# Substitutions in a nanobody directed at a VapC family toxin

The binder covers a mostly helical surface of a type II toxin-antitoxin system VapC family toxin from the TACK group. This surface is rich in arginine and lysine, interspersed with hydrophobic side chains and a few acids.

Target sequence: MALILDTRFLIAHTFPPSDEGRRSIANFLSRISKEKLIIPSIVITEFMRVAGTRLGAEQARIKLKLWTARGAGVLSVDEETAFPAGELALRHKDIPIADVIIGAVAKQHKAAIITDDPHFKILNLKTVWYKRPDPISDRIEI

Starting nanobody (VHH): DVQLVESGGGLVQPGGSLRLSCAASESILLYEEMAWYRQGPGEQRELVAVIALKTVSDYADSVKGRFTISRDNAKNMVYLLMSNLRPEDTAVYYCNRDVFSPWGQGTQVTVSS

The predicted pose of the binder on its target:
């Protein structure tokens, strides 16, 4: 299964909330080590703004490049994705445009999203997270 | 909590080399990433190099091509091989798993012109 790295997960990995959080993230990454990882290019932009504010641009870039060096693929948003993203945005005007674009990438690739952001469930997308309630998304029902 | 002890610093001439060592009190297999940081006189602490479990690594632009990070998981050691040292590399060097974990004493590197 392909897994999309959302900005919220990249931030949690970079700034773990606690020692317990750090360990949970490491265990989660071990459990998904064989899965294909995808970073939508808009996530790079968001991560640079958020992490760069605290670490500076160089450290934020290093953190992102380490993900691609681990084998994560970066996906640009091209016309084939942009038009479906626009249609999705028209149906979900209250969802931030960045989340809609990430969601369109997820639909196109039949991927789950590593995130705790509830917007993706509104978009009818599968999500997973690293901590309780269980990061296995099938057990997180509304 | 993990204890990280840095060593291998010293006084070196420009163009010289040093190897820094970081000994951990527990298995470093528990840490997905390990890093070296440095803090020069009057400067903020900055990231120098980072290495992940699969030996994937990256560097600050200022040291790229001159410094090499490595890890020996069996010995619970992280290393920083510094080559072609310059006066601006003068700093206290620290290893850590992130900027939010407690810092050790560090090891002083002085590059004297």

Numbering is sequential along each chain, without an antibody scheme. All complexes are modelled, and the binding outcomes drawn from them are predictions, not measurements.

Initially, binder L47, V50, V56 and D58 lie against the target helix bearing I62, L66 and A69. Binder E32 and E33 in CDR1, and R97 and D98 in CDR3, form salt bridges with the target. Each round modifies the incumbent, the best design so far.

## Round 1: E32N

If E32N is applied to the binder, predicted binding goes down. E32 makes a hydrogen bond to target H13 and a salt bridge with target R70, whereas the asparagine variant cannot be placed reliably. Losing a negative charge beside a basic surface is a plausible cause. The starting design remains the incumbent.

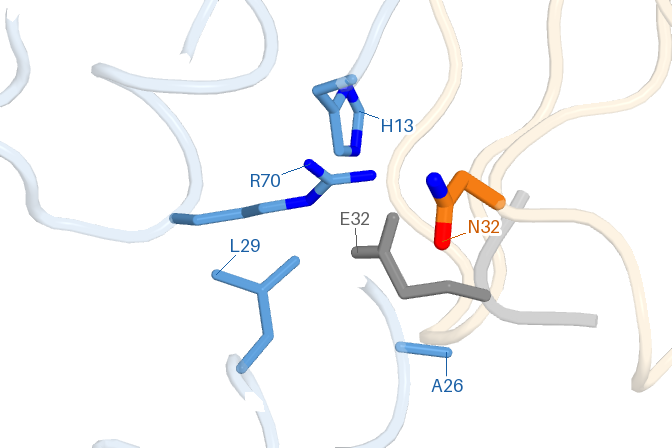
E32N with target H13, A26, L29 and R70, showing the old side chain in gray, the new one in orange and target residues in blue. The close-ups each come from a single predicted structure, whose polar contacts are dashed; the description keeps to bonds found in a majority of the models.

## Round 2: R97K

It would seem that R97K leaves predicted affinity about where it was. Lysine gives up the salt bridge with target D19 but, like arginine, rests against target R22 despite their shared charge. Binder D61 also stops packing against target E58. The D19 bridge appears dispensable, but without a gain, R97 stays.

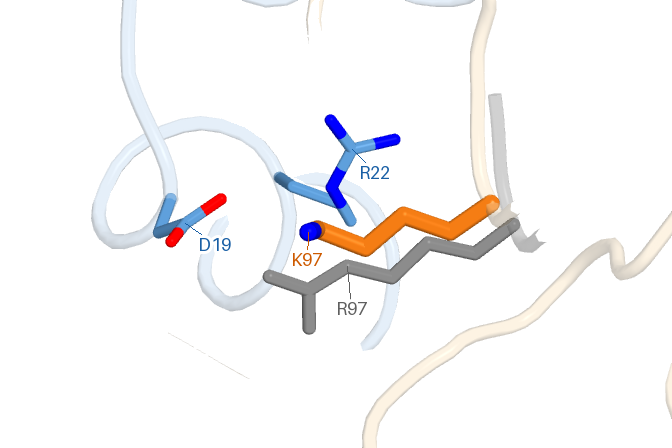
R97K with target D19 and R22.

## Round 3: S101G

The S101G variant is assessed for binding and is predicted to bind more strongly than the incumbent. This CDR3 serine only grazes target R22, and glycine makes no lasting contact. Nearby, binder V99 gains packing against target L55, while binder D61 loses its packing against target E58. Glycine's flexibility may let the loop settle into a better hydrophobic fit. S101G is carried forward.

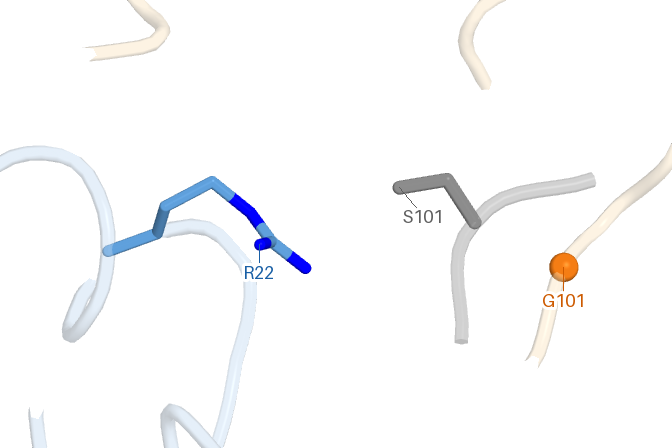
S101G with target R22.

## Round 4: R97N

Carrying R97N, the binder is expected to attach much less firmly. Asparagine loses the bridge to target D19 and scarcely reaches target R22. Since lysine also lacks that bridge yet is tolerated, the likelier deficit is side-chain length, positive charge or both. R97 is retained.

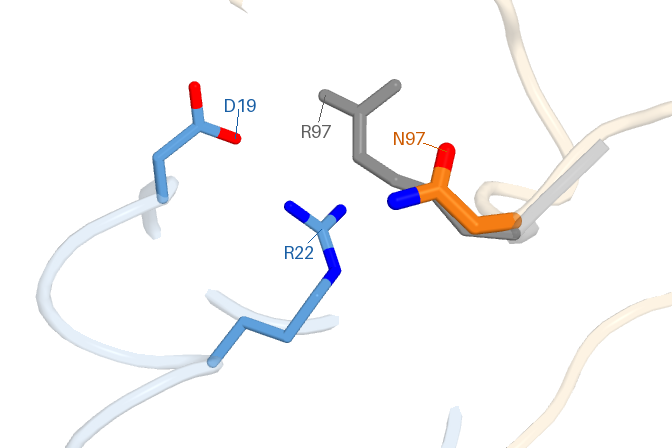
R97N with target D19 and R22.

## Round 5: E33R

For E33R, the predicted effect is strongly unfavorable for binding. E33 pairs with target K63 and R70 and lies against target H13 and L66. The variant has no dependable modelled position, probably because arginine brings a bulky positive group to two others. The substitution is discarded.

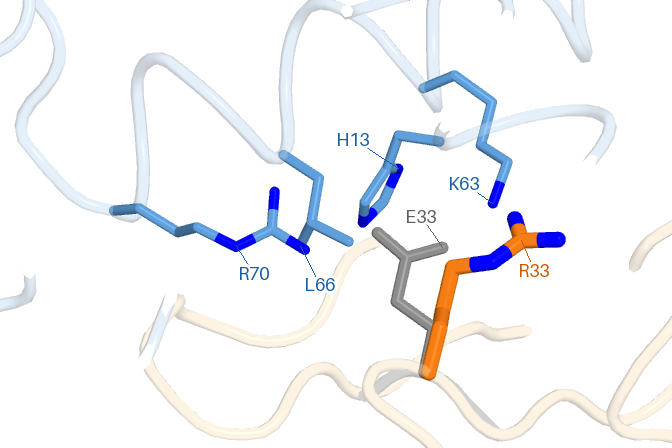
E33R, laid onto the earlier design's pose, with target H13, K63, L66 and R70.

## Round 6: A52V

If A52V is introduced, predicted binding falls sharply. A52 in CDR2 lightly brushes target L66 and R70, and with valine the binder's placement becomes uncertain. Light contact need not mean spare room: a branched side chain may crowd the interface or disturb the loop. A52 stays.

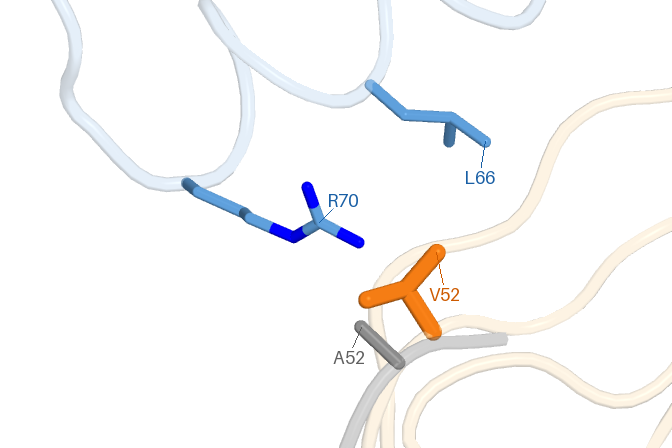
A52V with target L66 and R70.

## Round 7: Y59D

It would seem that Y59D leaves computed affinity lower. Both tyrosine and aspartate make only marginal contact with target I62 from this CDR2 position, so the contacts do not explain the decline. The incumbent keeps Y59.

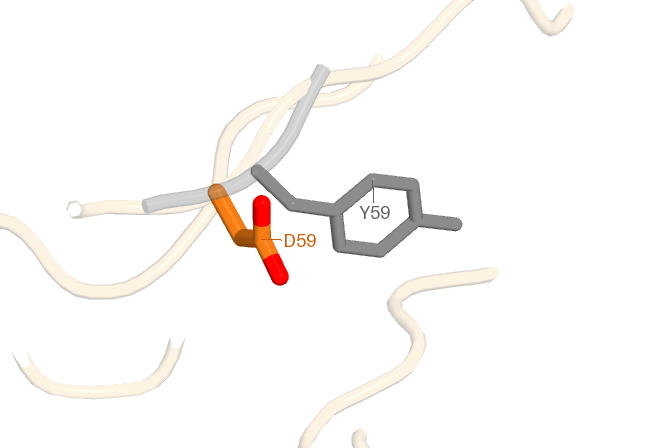
Y59D, with no target residue close enough to be drawn.

## Round 8: D58A

Assessed against the incumbent, the D58A variant is predicted to bind more strongly. D58 in CDR2 lies against target I62 and forms a salt bridge with target K65; alanine instead packs against K65 and L66. Binder A52 now meets target L66 more fully, and binder D61 takes over the K65 bridge. A small nonpolar residue may let CDR2 sit more snugly while the lysine still has a partner. D58A is carried forward.

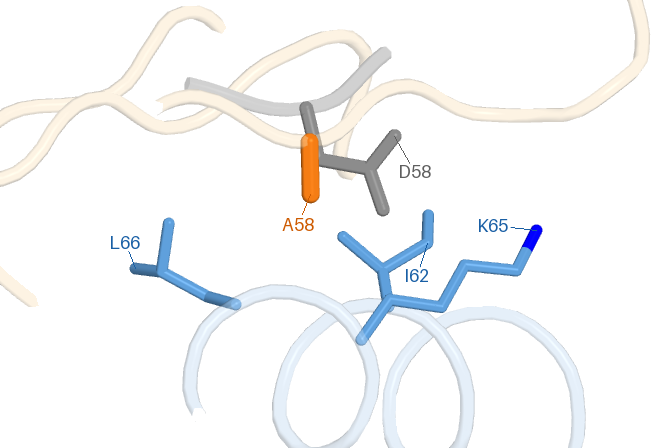
D58A with target I62, K65 and L66.

## Round 9: A52V, K54E and A58V

Carrying A52V, K54E and A58V in CDR2, the binder is expected to attach far less firmly. Position 52 shifts from target L66 to R70, position 54 loses its faint contact with target S33, and V58 adds target I62 to its neighbors. Binder E33 no longer packs against target H13 and L66, and the bridge from binder D61 to target K65 breaks. A52V is a suspect, given round 6, but the three effects are not separated. None is kept.

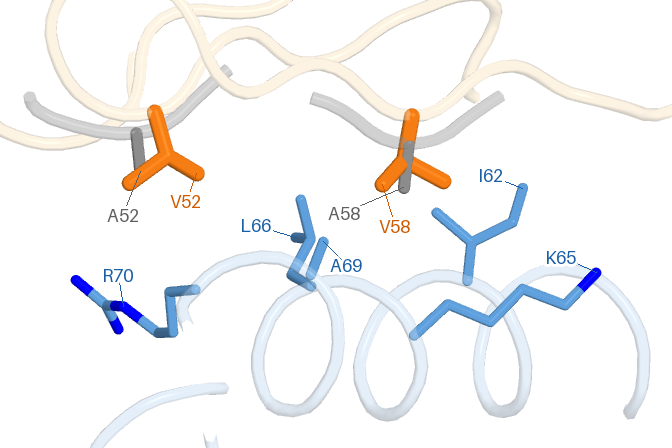
A58V and A52V with target I62, K65, L66, A69 and R70.

## Round 10: A52V, K54R and A58V

For A52V, K54R and A58V together, the predicted effect is strongly unfavorable. V52 only skims target L66 and R70, R54 has no stable partner, and V58 meets target I62, K65 and L66. Binder E33 again loses its packing, binder V56 leaves target R70, and binder E46 approaches the similarly charged target E58. The decline occurs with either charge at position 54, which points toward the valines. The incumbent stands.

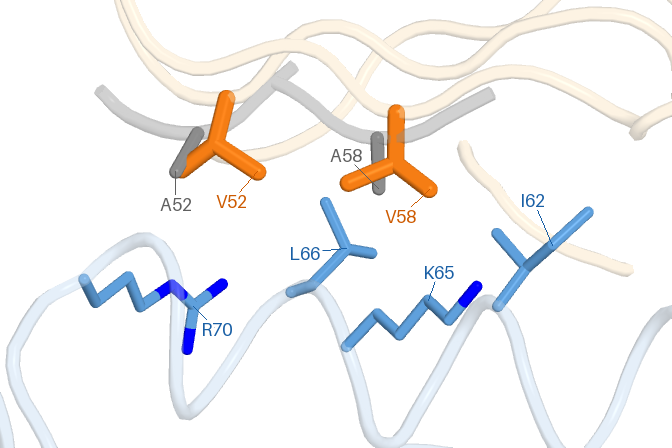
A58V and A52V with target I62, K65, L66 and R70.

## Round 11: A52I

If A52I is applied, predicted binding drops steeply. Alanine fits against target L66 in the incumbent, whereas the isoleucine variant yields no reliable arrangement. As with valine, a larger, branched side chain seems too much for this site. A52 is retained.

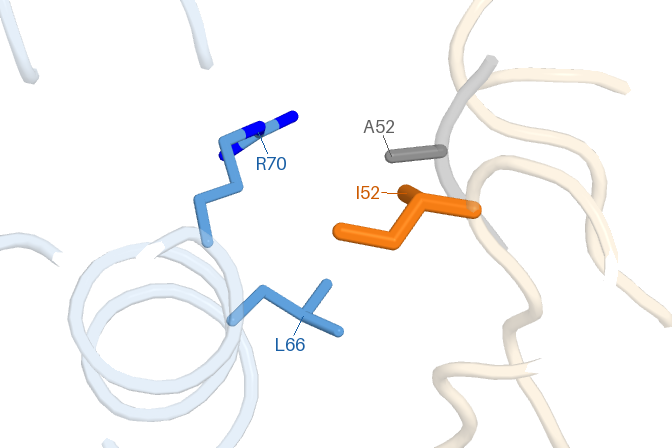
A52I with target L66 and R70.

## Round 12: K54R

K54R alone appears to leave predicted affinity roughly unchanged. Lysine's slight contact with target S33 disappears, as does the packing of binder F100 against target R54. Neither seems to matter much, and the result further implicates the valines in round 10. K54R is not adopted.

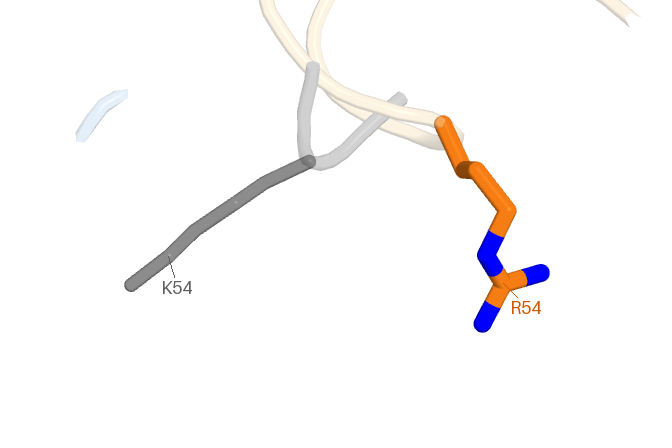
K54R, with the old binder laid onto the new pose and no target residue close enough to be drawn.

## Round 13: E33I

On assessment, the E33I variant is predicted to bind less strongly than the incumbent. Isoleucine preserves the packing against target H13 and L66 but cannot form salt bridges with target K63 and R70. Together with the large loss for arginine, this suggests that the negative charge itself matters. E33 stays.

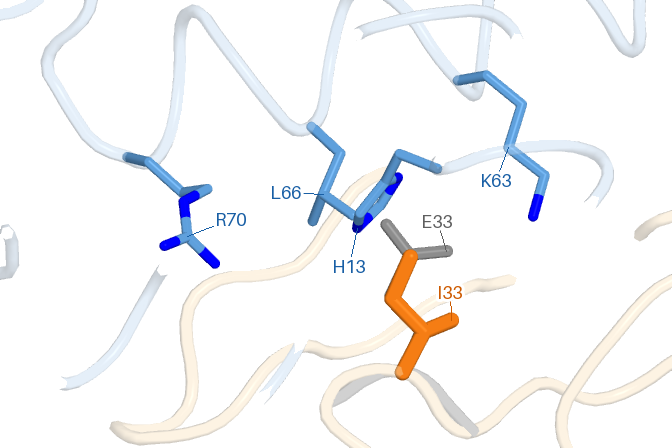
E33I with target H13, K63, L66 and R70.

## Round 14: R97K

Carrying R97K, now alongside D58A and S101G, the binder is expected to attach about as firmly as the incumbent. Lysine again keeps the contact with target R22 and forgoes the bridge to target D19, consistent with either long, basic side chain serving here. The incumbent is unchanged.

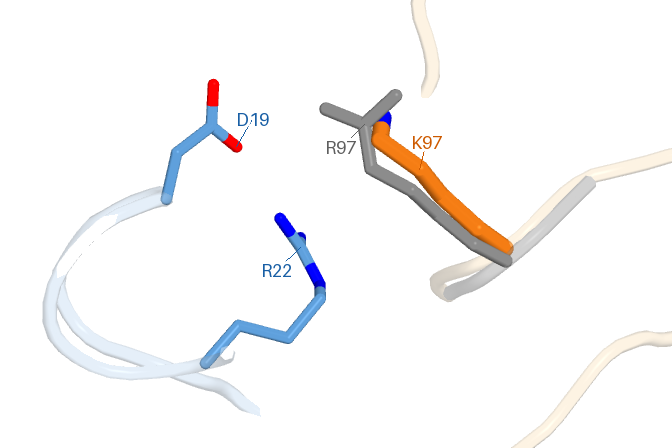
R97K with target D19 and R22.

## Round 15: E33Q, R97Y and V99L

For E33Q, R97Y and V99L combined, the computed effect is strongly unfavorable for binding. In the incumbent, E33 bridges to target K63 and R70, R97 engages target D19 and R22, and V99 lies against target F15 and L55. The variant cannot be positioned with confidence. Neutralizing E33 may contribute, but no single substitution can be blamed, and all are dropped.

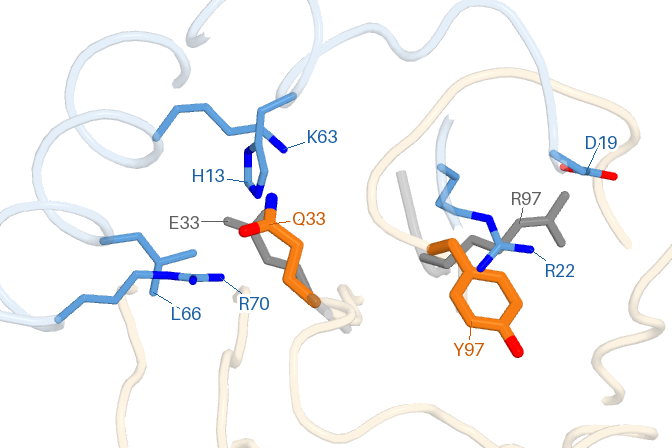
E33Q and R97Y with target H13, D19, R22, K63, L66 and R70.

## Round 16: L29S, K54P and F100N

If L29S, K54P and F100N are applied, one in each CDR, predicted binding goes up. S29 grazes target A26 where leucine had no lasting contact, and P54 loses the light touch on target S33. N100 trades packing against target F15 and R54 for marginal contact with R54.

Elsewhere, binder Y31 settles against target A26, L29 and S30, while binder E32 loses its bonds to target H13 and R70. The new tyrosine packing may outweigh the losses, although which substitution brings it about is unresolved. All three are carried forward.

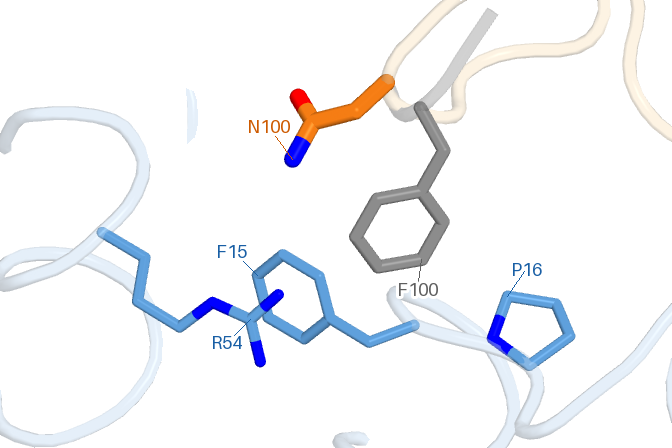
F100N with target F15, P16 and R54.

## Round 17: E32R

It would seem that E32R leaves predicted affinity far lower. E32 now rests against target R22; arginine instead lies on target A26 and L29, close to the positive R70. Binder Y31 loses its packing against target A26, L29 and S30. Charge repulsion and displacement of the tyrosine are both plausible causes. E32 is retained.

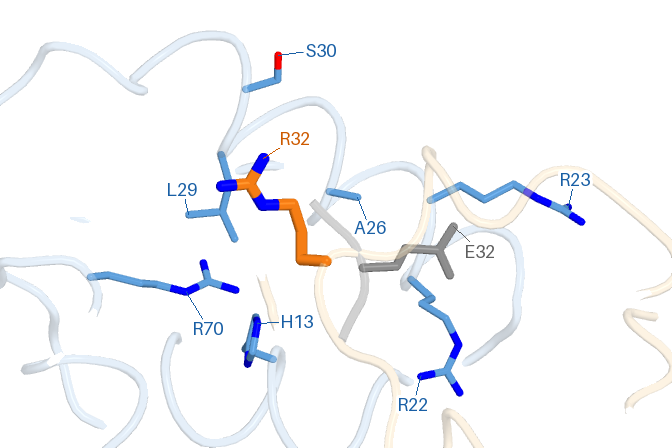
E32R with target H13, R22, R23, A26, L29, S30 and R70.

## The final design and what the target favors

The best design is the incumbent from round 16, carrying L29S, K54P, D58A, F100N and S101G. It is predicted to bind far better than the starting nanobody, with a confidently modelled interface.

Final sequence: DVQLVESGGGLVQPGGSLRLSCAASESISLYEEMAWYRQGPGEQRELVAVIALPTVSAYADSVKGRFTISRDNAKNMVYLLMSNLRPEDTAVYYCNRDVNGPWGQGTQVTVSS

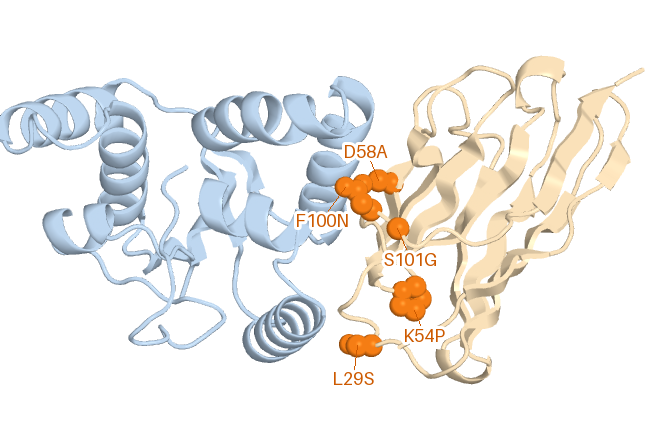
The final complex, with the target in pale blue, the binder in pale orange and side chains that differ from the start as orange spheres.

The predictions favor acidic CDR1 residues facing this basic surface. Binder E33 pairs with target K63 and R70, and glutamate is also preferred at position 32, even once its own salt bridge is gone. Binder position 97 suits a long, basic side chain lying along target R22.

They also favor close nonpolar packing by binder L47, V50, V56 and A58 along the helix around target L66, with alanine kept at position 52 and glycine at 101. Binder Y31 covers a further patch around target A26 and L29. The roles of Y31, L47, V50 and V56 are inferred from contacts alone.

The predictions argue against neutralizing or, especially, reversing the charge at binder position 32 or 33, and against valine or isoleucine at 52, aspartate at 59 and asparagine at 97.